Tuning a minibinder against a Paenibacillus DUF7352 protein

The surface covered by the binder consists of neighbouring strands and their loops on a DUF7352 domain-containing protein from Paenibacillus. It combines an exposed strand edge, polar side chains and several aromatic rings. The 85-residue binder meets it with two helices joined by a long loop.

Target: MPVIHKYVIQPSEQIQHLTVPTGSKIVSCGVQDGQMVMWVMKLEDTFHPDKTDYLRYMVVGTGWPIDGREYFPDFRGTIQIDGYVWHVLEMQKYEWVREDI

Starting design: DEELRFLIRLSQDLNQRLWRLFRRAGGRPAPAPAAGAGAGDPNYYNYYYYAPPPSPDYRRLRALLEEVNRRIDELAREEEERRRQ

This is the structural model for those sequences.
Amino acid sequence: MPVIHKYVIQPSEQIQHLTVPTGSKIVSCGVQDGQMVMWVMKLEDTFHPDKTDYLRYMVVGTGWPIDGREYFPDFRGTIQIDGYVWHVLEMQKYEWVREDI
Amino acid sequence: DEELRFLIRLSQDLNQRLWRLFRRAGGRPAPAPAAGAGAGDPNYYNYYYYAPPPSPDYRRLRALLEEVNRRIDELAREEEERRRQ
Repeated sequence: MPVIHKYVIQPSEQIQHLTVPTGSKIVSCGVQDGQMVMWVMKLEDTFHPDKTDYLRYMVVGTGWPIDGREYFPDFRGTIQIDGYVWHVLEMQKYEWVREDI
Repeated sequence: DEELRFLIRLSQDLNQRLWRLFRRAGGRPAPAPAAGAGAGDPNYYNYYYYAPPPSPDYRRLRALLEEVNRRIDELAREEEERRRQ
């Protein structure tokens, strides 16, 4: 049964990682209690709780460079806080997803 | 993998520390010029707005985080390859 969990996030120049059940994804982002947050729909399968994966995401300002070697990230939302604009991107797994290339 | 979980926790801590240092230095997004985001923006001459120069501590932690992330990616790739066998 899927559940949605909140995670406090912050901007970074680097890809950030989160351990999640396999198939989990970012579904929303925003501001709560003065903090930037994202909500992740987690596929918590109580019958197979040991199946995990590594969610890769970025939280970047408008105009920040994004590593051009990544496949097109999935845009998950825009957050406006303290006069700044931040974008939440769910990054694809590494290029090795296509190891035949 | 216990090492991978540890490195992910470490990377999360490093990202938080870097963000705090960035904010303390008065940092803000280093946006591309508005022209990149919206055509015809008359503020083109404010392009290449940079975050404040990173402190030595910031640069050191950023370098460490880069290494940690490379190791995370290496281990994640190895785990993926094992699962495909």

Binder helix 1 runs along target residues Gln10 to His17 and touches the target's Tyr54 and Trp86. Helix 2 spans the target from Glu13 to Tyr54 and Tyr94. Every structure and binding outcome here is computed rather than measured. Each variant is built on the best design so far, called the working design, and compared with it.

Variant 1. The binder bearing Asp73Ser is predicted to stick to the target less well than the starting design. On helix 2, the aspartate hydrogen-bonds to target His17 and rests against target Tyr94. Serine keeps only the tyrosine contact, probably because it is too short to reach the histidine. Binder Asn69 also loses its hydrogen bond to the backbone of target Ile15. The edit is dropped.

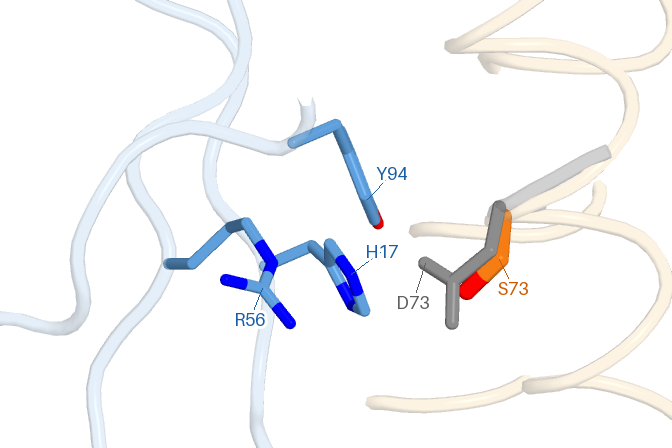
Asp73Ser with target His17, Arg56 and Tyr94, showing the old side chain in gray, the new one in orange and target residues in blue. In every panel, a dashed line is a polar contact in that particular model; the discussion ignores those that don't recur across predictions.

Variant 2. Swapped in together, Ala35Arg and Tyr48Phe in the loop and Glu80Ala and Glu81Arg in helix 2 boost predicted binding. None of the old residues has a steady contact. Of the new ones, Phe48 grazes target Trp64, and Ala80 grazes target Tyr94 and Glu95. The binder repositions, breaking the hydrogen bonds from its Asn69 to target Ile15 and from its Asp73 to target His17. These contacts do not explain the gain, and no single edit can be credited. All four enter the working design.

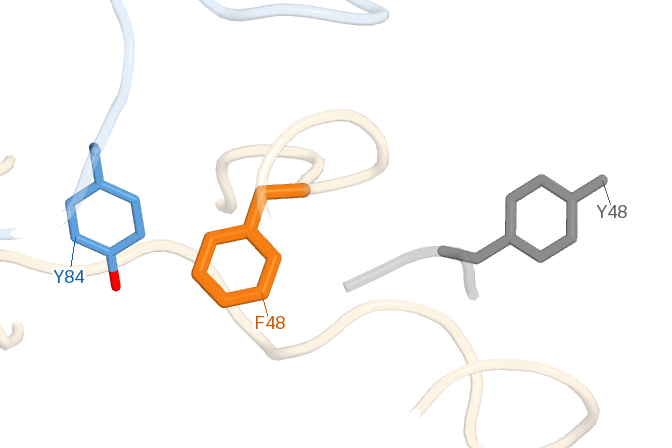
Tyr48Phe near target Tyr84, with the old binder laid onto the new pose.

Variant 3. Owing to Asp73Glu, the modelled complex strengthens. The aspartate now touches and hydrogen-bonds to target Tyr94 alone. Glutamate keeps these interactions, restores the bond to target His17 and forms a salt bridge with target Arg56. Its extra methylene seems to bring the carboxylate within reach of the whole group. Binder Asp1 and Glu79 also gain contacts with target Tyr54. Glu73 is carried forward.

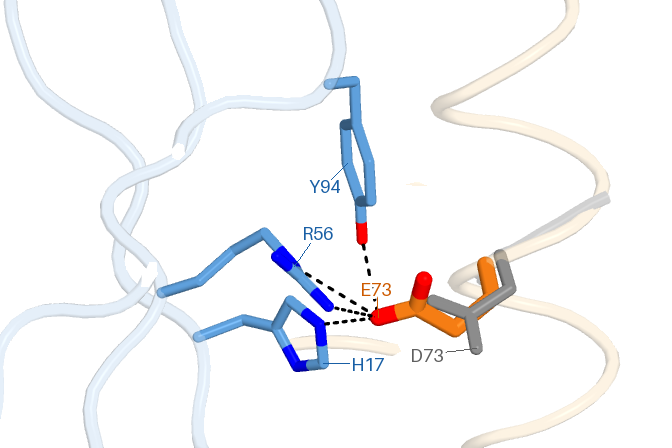
Asp73Glu with target His17, Arg56 and Tyr94.

Variant 4. According to the prediction, Glu73Met makes the binder far worse at holding the target. Methionine still lies against target Tyr94, but the glutamate's hydrogen bonds and salt bridge vanish and the binder moves. Length alone is evidently not enough, and the site appears to need a charged hydrogen-bond acceptor. Glu73 stays.

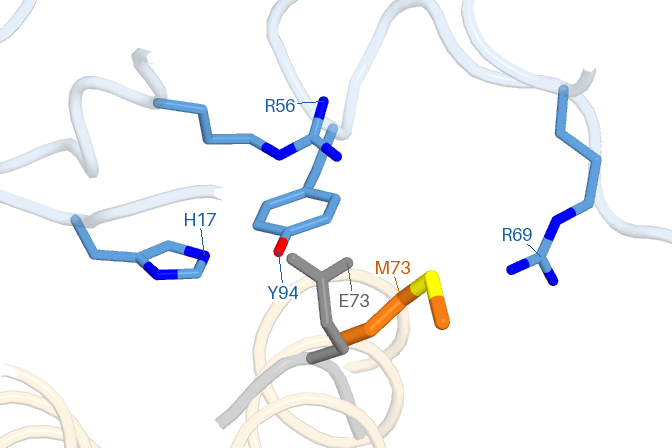
Glu73Met with target His17, Arg56, Arg69 and Tyr94.

Variant 5. The binder bearing Pro29Tyr is expected to stick about as well as the working design. The loop proline sits against target Tyr84 and Trp86, whereas tyrosine meets target Glu13 and Trp64. One patch of contact may simply compensate for the other. Pro29 is retained.

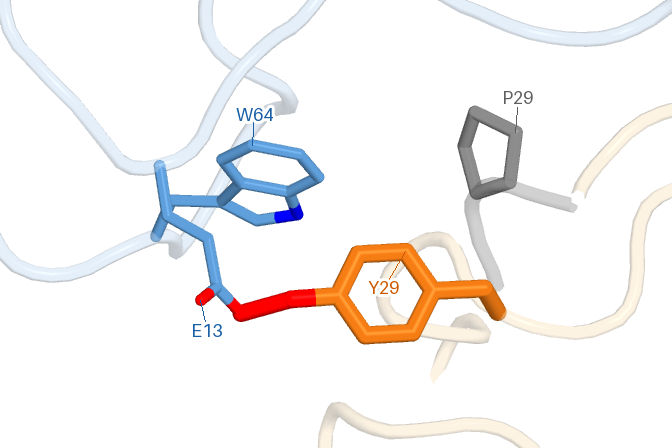
Pro29Tyr with target Glu13 and Trp64, the old binder overlaid on the new pose.

Variant 6. Introduced together, Gln12His, Phe48Leu, Ala76Ser and Arg77Gly impair predicted binding. His12 preserves the hydrogen bond from helix 1 to the backbone of target His17, and loop position 48 has no steady partner either way. On helix 2, Ser76 trades alanine's contact with target Tyr94 for contact with target Tyr54 and a hydrogen bond to target Arg56. Gly77 loses arginine's light touch on target Tyr94 and Val97, and binder Glu73 stops resting on that tyrosine as the binder shifts. A looser hold on the ring, or glycine's poor fit to a helix, could be responsible. The set is discarded.

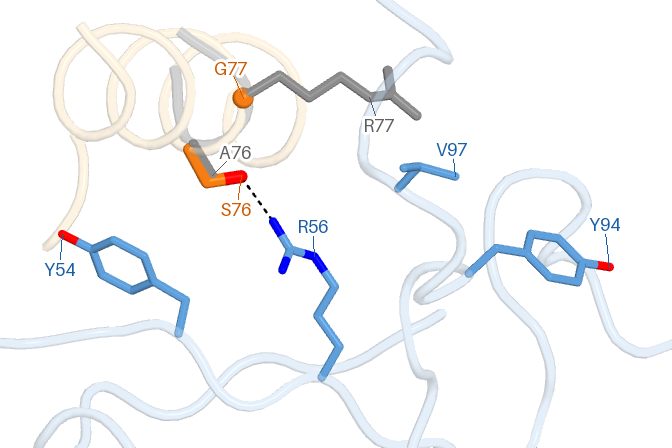
Ala76Ser and Arg77Gly with target Tyr54, Arg56, Tyr94 and Val97.

Variant 7. With Pro29Phe, Asn69Asp, Arg77His and Arg83Tyr, the predicted complex weakens greatly. The binder cannot be placed reliably, so only the old contacts offer clues. Besides the loop proline's aromatic contacts and Arg77's faint ones, the edits replace Asn69, which bonds to target Gln14 and the Ile15 backbone, and Arg83, which bonds to the backbone of target Thr52. Aspartate cannot donate a hydrogen bond as asparagine does, but any of the edits may contribute. None is kept.

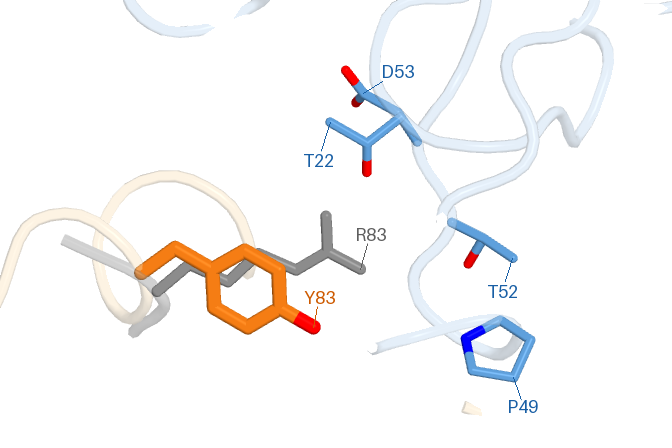
Arg83Tyr with target Thr22, Pro49, Thr52 and Asp53.

Variant 8. In the model, Arg5Lys, Gln12Glu, Phe48Leu and Arg81His leave the binder worse at holding the target. Lys5 gives up marginal contacts with target Thr19 and Thr52, while positions 48 and 81 remain unengaged. The clearest change is on helix 1, where Gln12 bonds to the backbone of target His17 and glutamate only brushes the area. Losing the amide's hydrogen-bond donor is a plausible cause, though it is not tested alone. The working design is unchanged.

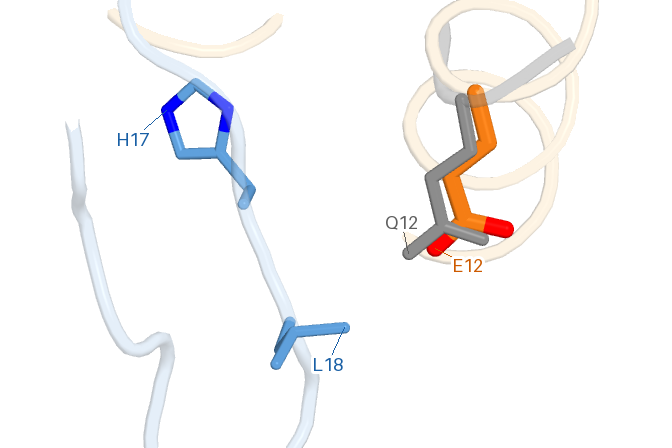
Gln12Glu with target His17 and Leu18.

Variant 9. The binder bearing Asn15His is predicted to stick better than the working design. On helix 1, asparagine bonds to target Ser12 and touches target Gln10 and Gln16. Histidine keeps the Ser12 bond, nestles against target Ser12, Gln14 and Gln16, and adds a hydrogen bond to the backbone of target Ile15. The larger polar ring seems to fill this spot better, even though the binder shifts and its Asn69 loses the bond to target Gln14. His15 is carried forward.

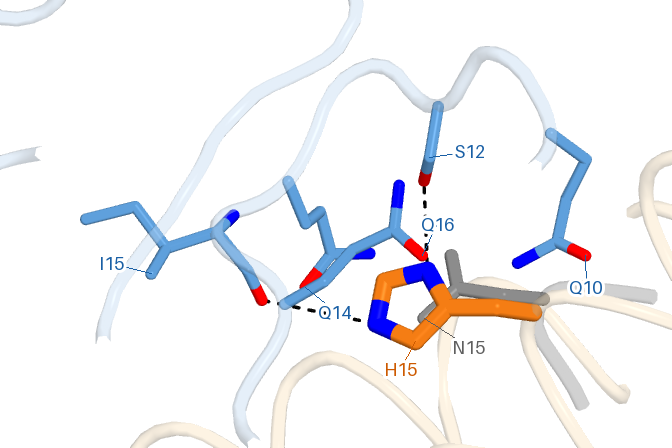
Asn15His with target Gln10, Ser12, Gln14, Ile15 and Gln16.

Variant 10. Swapped into the working design, Tyr44Phe hardly alters predicted binding. This loop tyrosine only skims target Pro65, and phenylalanine has no steady contact, so the hydroxyl appears to contribute little. Tyr44 remains.

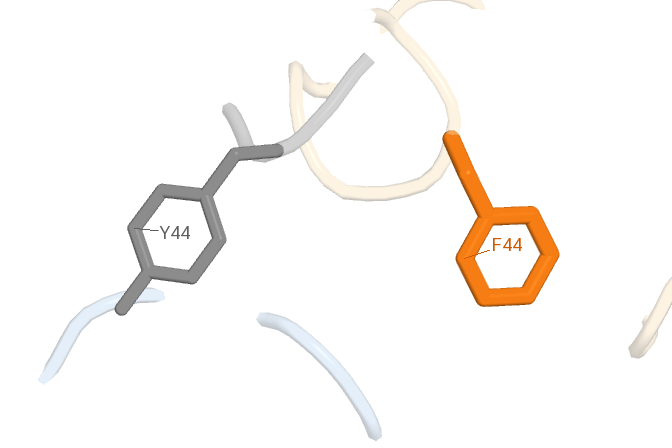
Tyr44Phe, with the old binder laid onto the new pose and no target residue near enough to draw.

Variant 11. Owing to the combination of Phe48Ala, Glu66Arg, Asn69Tyr and Arg77Leu, the computed complex weakens sharply. No dependable placement emerges. Beforehand, binder Phe48 has no steady contact, Glu66 grazes target Gln14, Asn69 bonds to the backbone of target Ile15, and Arg77 leans on target Tyr94. A bulky tyrosine might crowd the strand edge. However, this set and variant 7 both change positions 69 and 77, so neither position can be singled out. The edits are dropped.

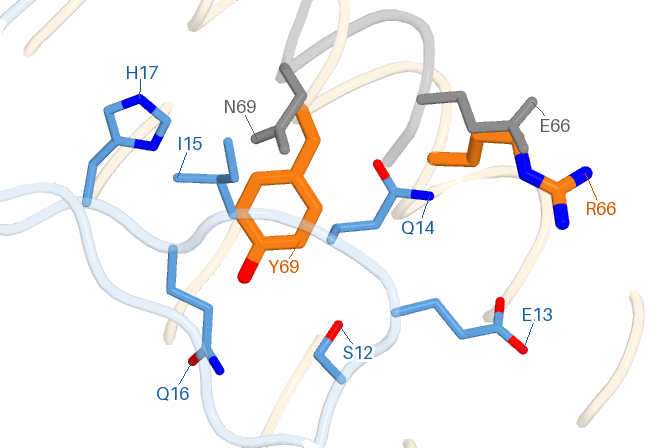
Asn69Tyr and Glu66Arg with target residues Ser12 through His17.

Variant 12. According to the prediction, Gln16Arg makes the binder no better or worse at holding the target. Both side chains reach from helix 1 to make only glancing contact with target Gln10, and the added charge finds no partner. The binder keeps Gln16.

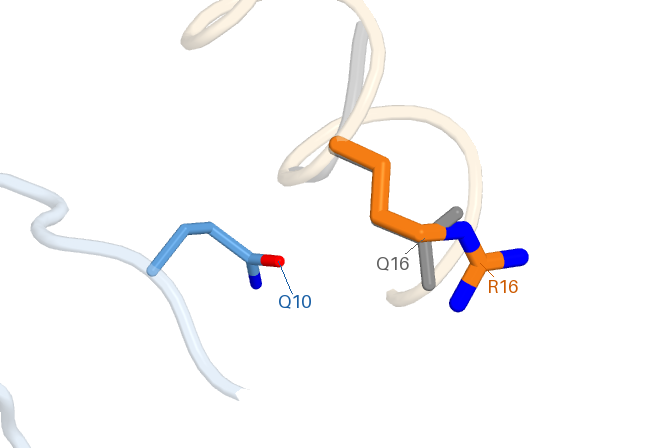
Binder edit Gln16Arg with target Gln10.

Variant 13. The binder bearing Phe48Trp is modelled to stick about as well as the working design. Tryptophan reaches from the loop to target Glu13, where phenylalanine has no steady contact. A new touch from a probably mobile loop seems to be worth little. Phe48 stays.

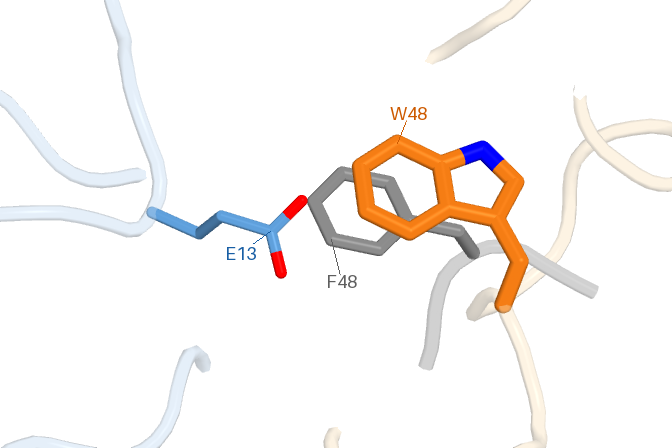
Phe48Trp with target Glu13, the old binder overlaid on the new pose.

Variant 14. The Leu65Met change impairs predicted binding. Both residues lie on helix 2 against target Gln14, but with methionine the binder settles differently. It gains contacts with target Leu18 and Thr19, while binder His15 and Asn69 both lose their bonds to the backbone of target Ile15. Binder Glu66 also approaches the like-charged target Glu13. Branched leucine may seat the helices better than flexible methionine, and it is retained.

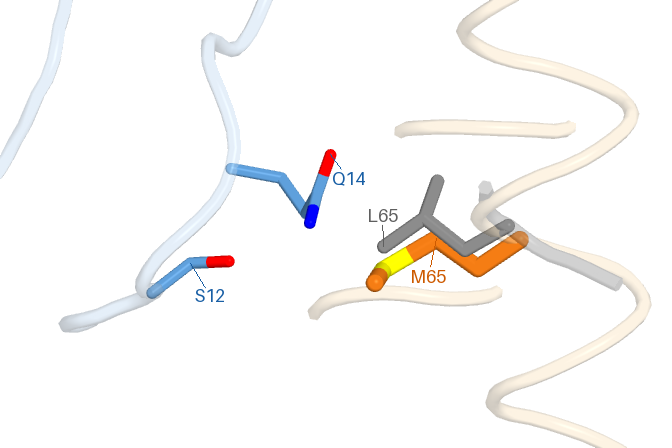
Leu65Met with target Ser12 and Gln14.

Variant 15. With Glu79Phe, the predicted complex stays about as strong as before. On helix 2, glutamate touches and hydrogen-bonds to target Tyr54. Phenylalanine gives up the bond but lies against both that ring and target Thr52, apparently an even trade. Glu79 is kept.

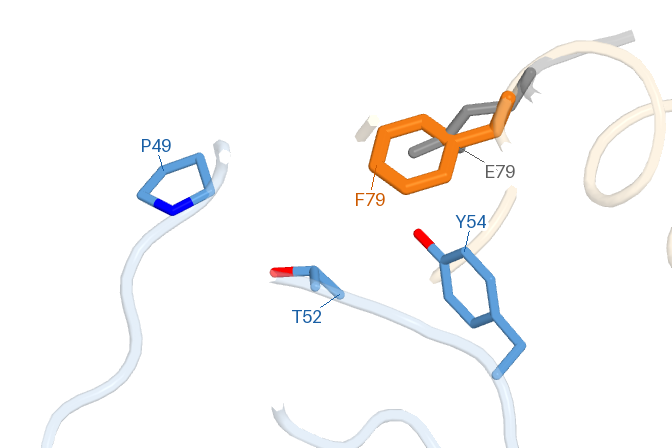
Glu79Phe with target Pro49, Thr52 and Tyr54.

Variant 16. According to the prediction, His15Met, Trp19Met, Ala30His and Arg62Tyr make the binder far worse at holding the target. On helix 1, Met15 loses histidine's hydrogen bonds and touches only target Ser12, while Met19 keeps target Gln10 but loses Pro11 and Trp86. On helix 2, Tyr62 cannot replace arginine's salt bridge with target Glu13. The binder shifts, and its Asn69 and Glu79 release target Ile15 and Tyr54. Gains such as loop His30 meeting target Tyr84 do not appear to offset these losses, whose separate costs are unknown. The set is rejected.

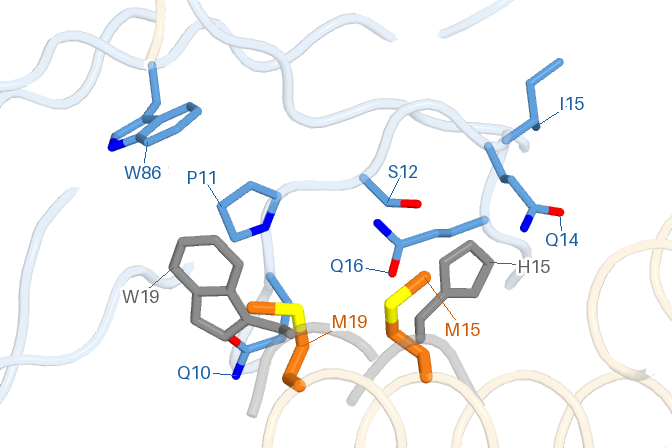
His15Met and Trp19Met with target Gln10, Pro11, Ser12, Gln14, Ile15, Gln16 and Trp86.

The best design overall is variant 9, which carries Asn15His, Ala35Arg, Tyr48Phe, Asp73Glu, Glu80Ala and Glu81Arg. It is predicted to bind far better than the start, with a confidently modelled interface.

Final design: DEELRFLIRLSQDLHQRLWRLFRRAGGRPAPAPARGAGAGDPNYYNYFYYAPPPSPDYRRLRALLEEVNRRIEELAREEARRRRQ

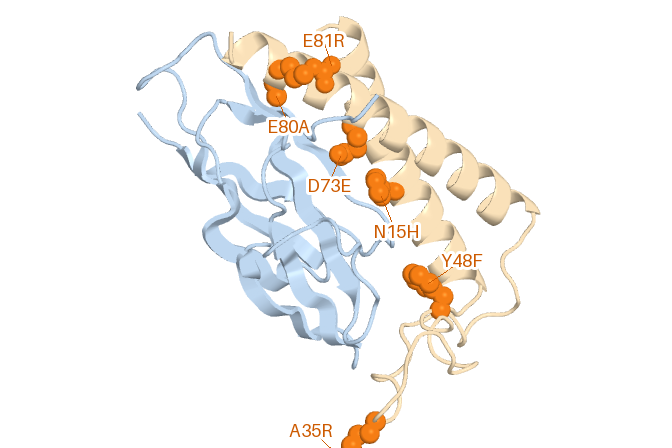
The final complex, with the target pale blue, the binder pale orange and side chains that differ from the start as orange spheres.

The predictions favor a binder that matches this target's polar groups. The clearest preferences are glutamate at binder position 73, reaching target His17, Arg56 and Tyr94, histidine at 15, bonding to target Ser12 and the Ile15 backbone, and leucine over methionine at 65. With less direct evidence, they favor keeping the binder's Gln12 and Asn69 for backbone hydrogen bonds, Arg62 opposite target Glu13, and Trp19 against target Pro11 and Trp86. Binder Leu4, Ile8, Ile72, Ala76 and Arg77 complete the cover over target His17, Tyr54 and Tyr94. Binder positions 16, 29, 44, 48 and 79 tolerate the single edits tried, without benefit. The predictions argue against short or uncharged side chains at 73, and against sets of edits that replace several hydrogen-bonding residues at once.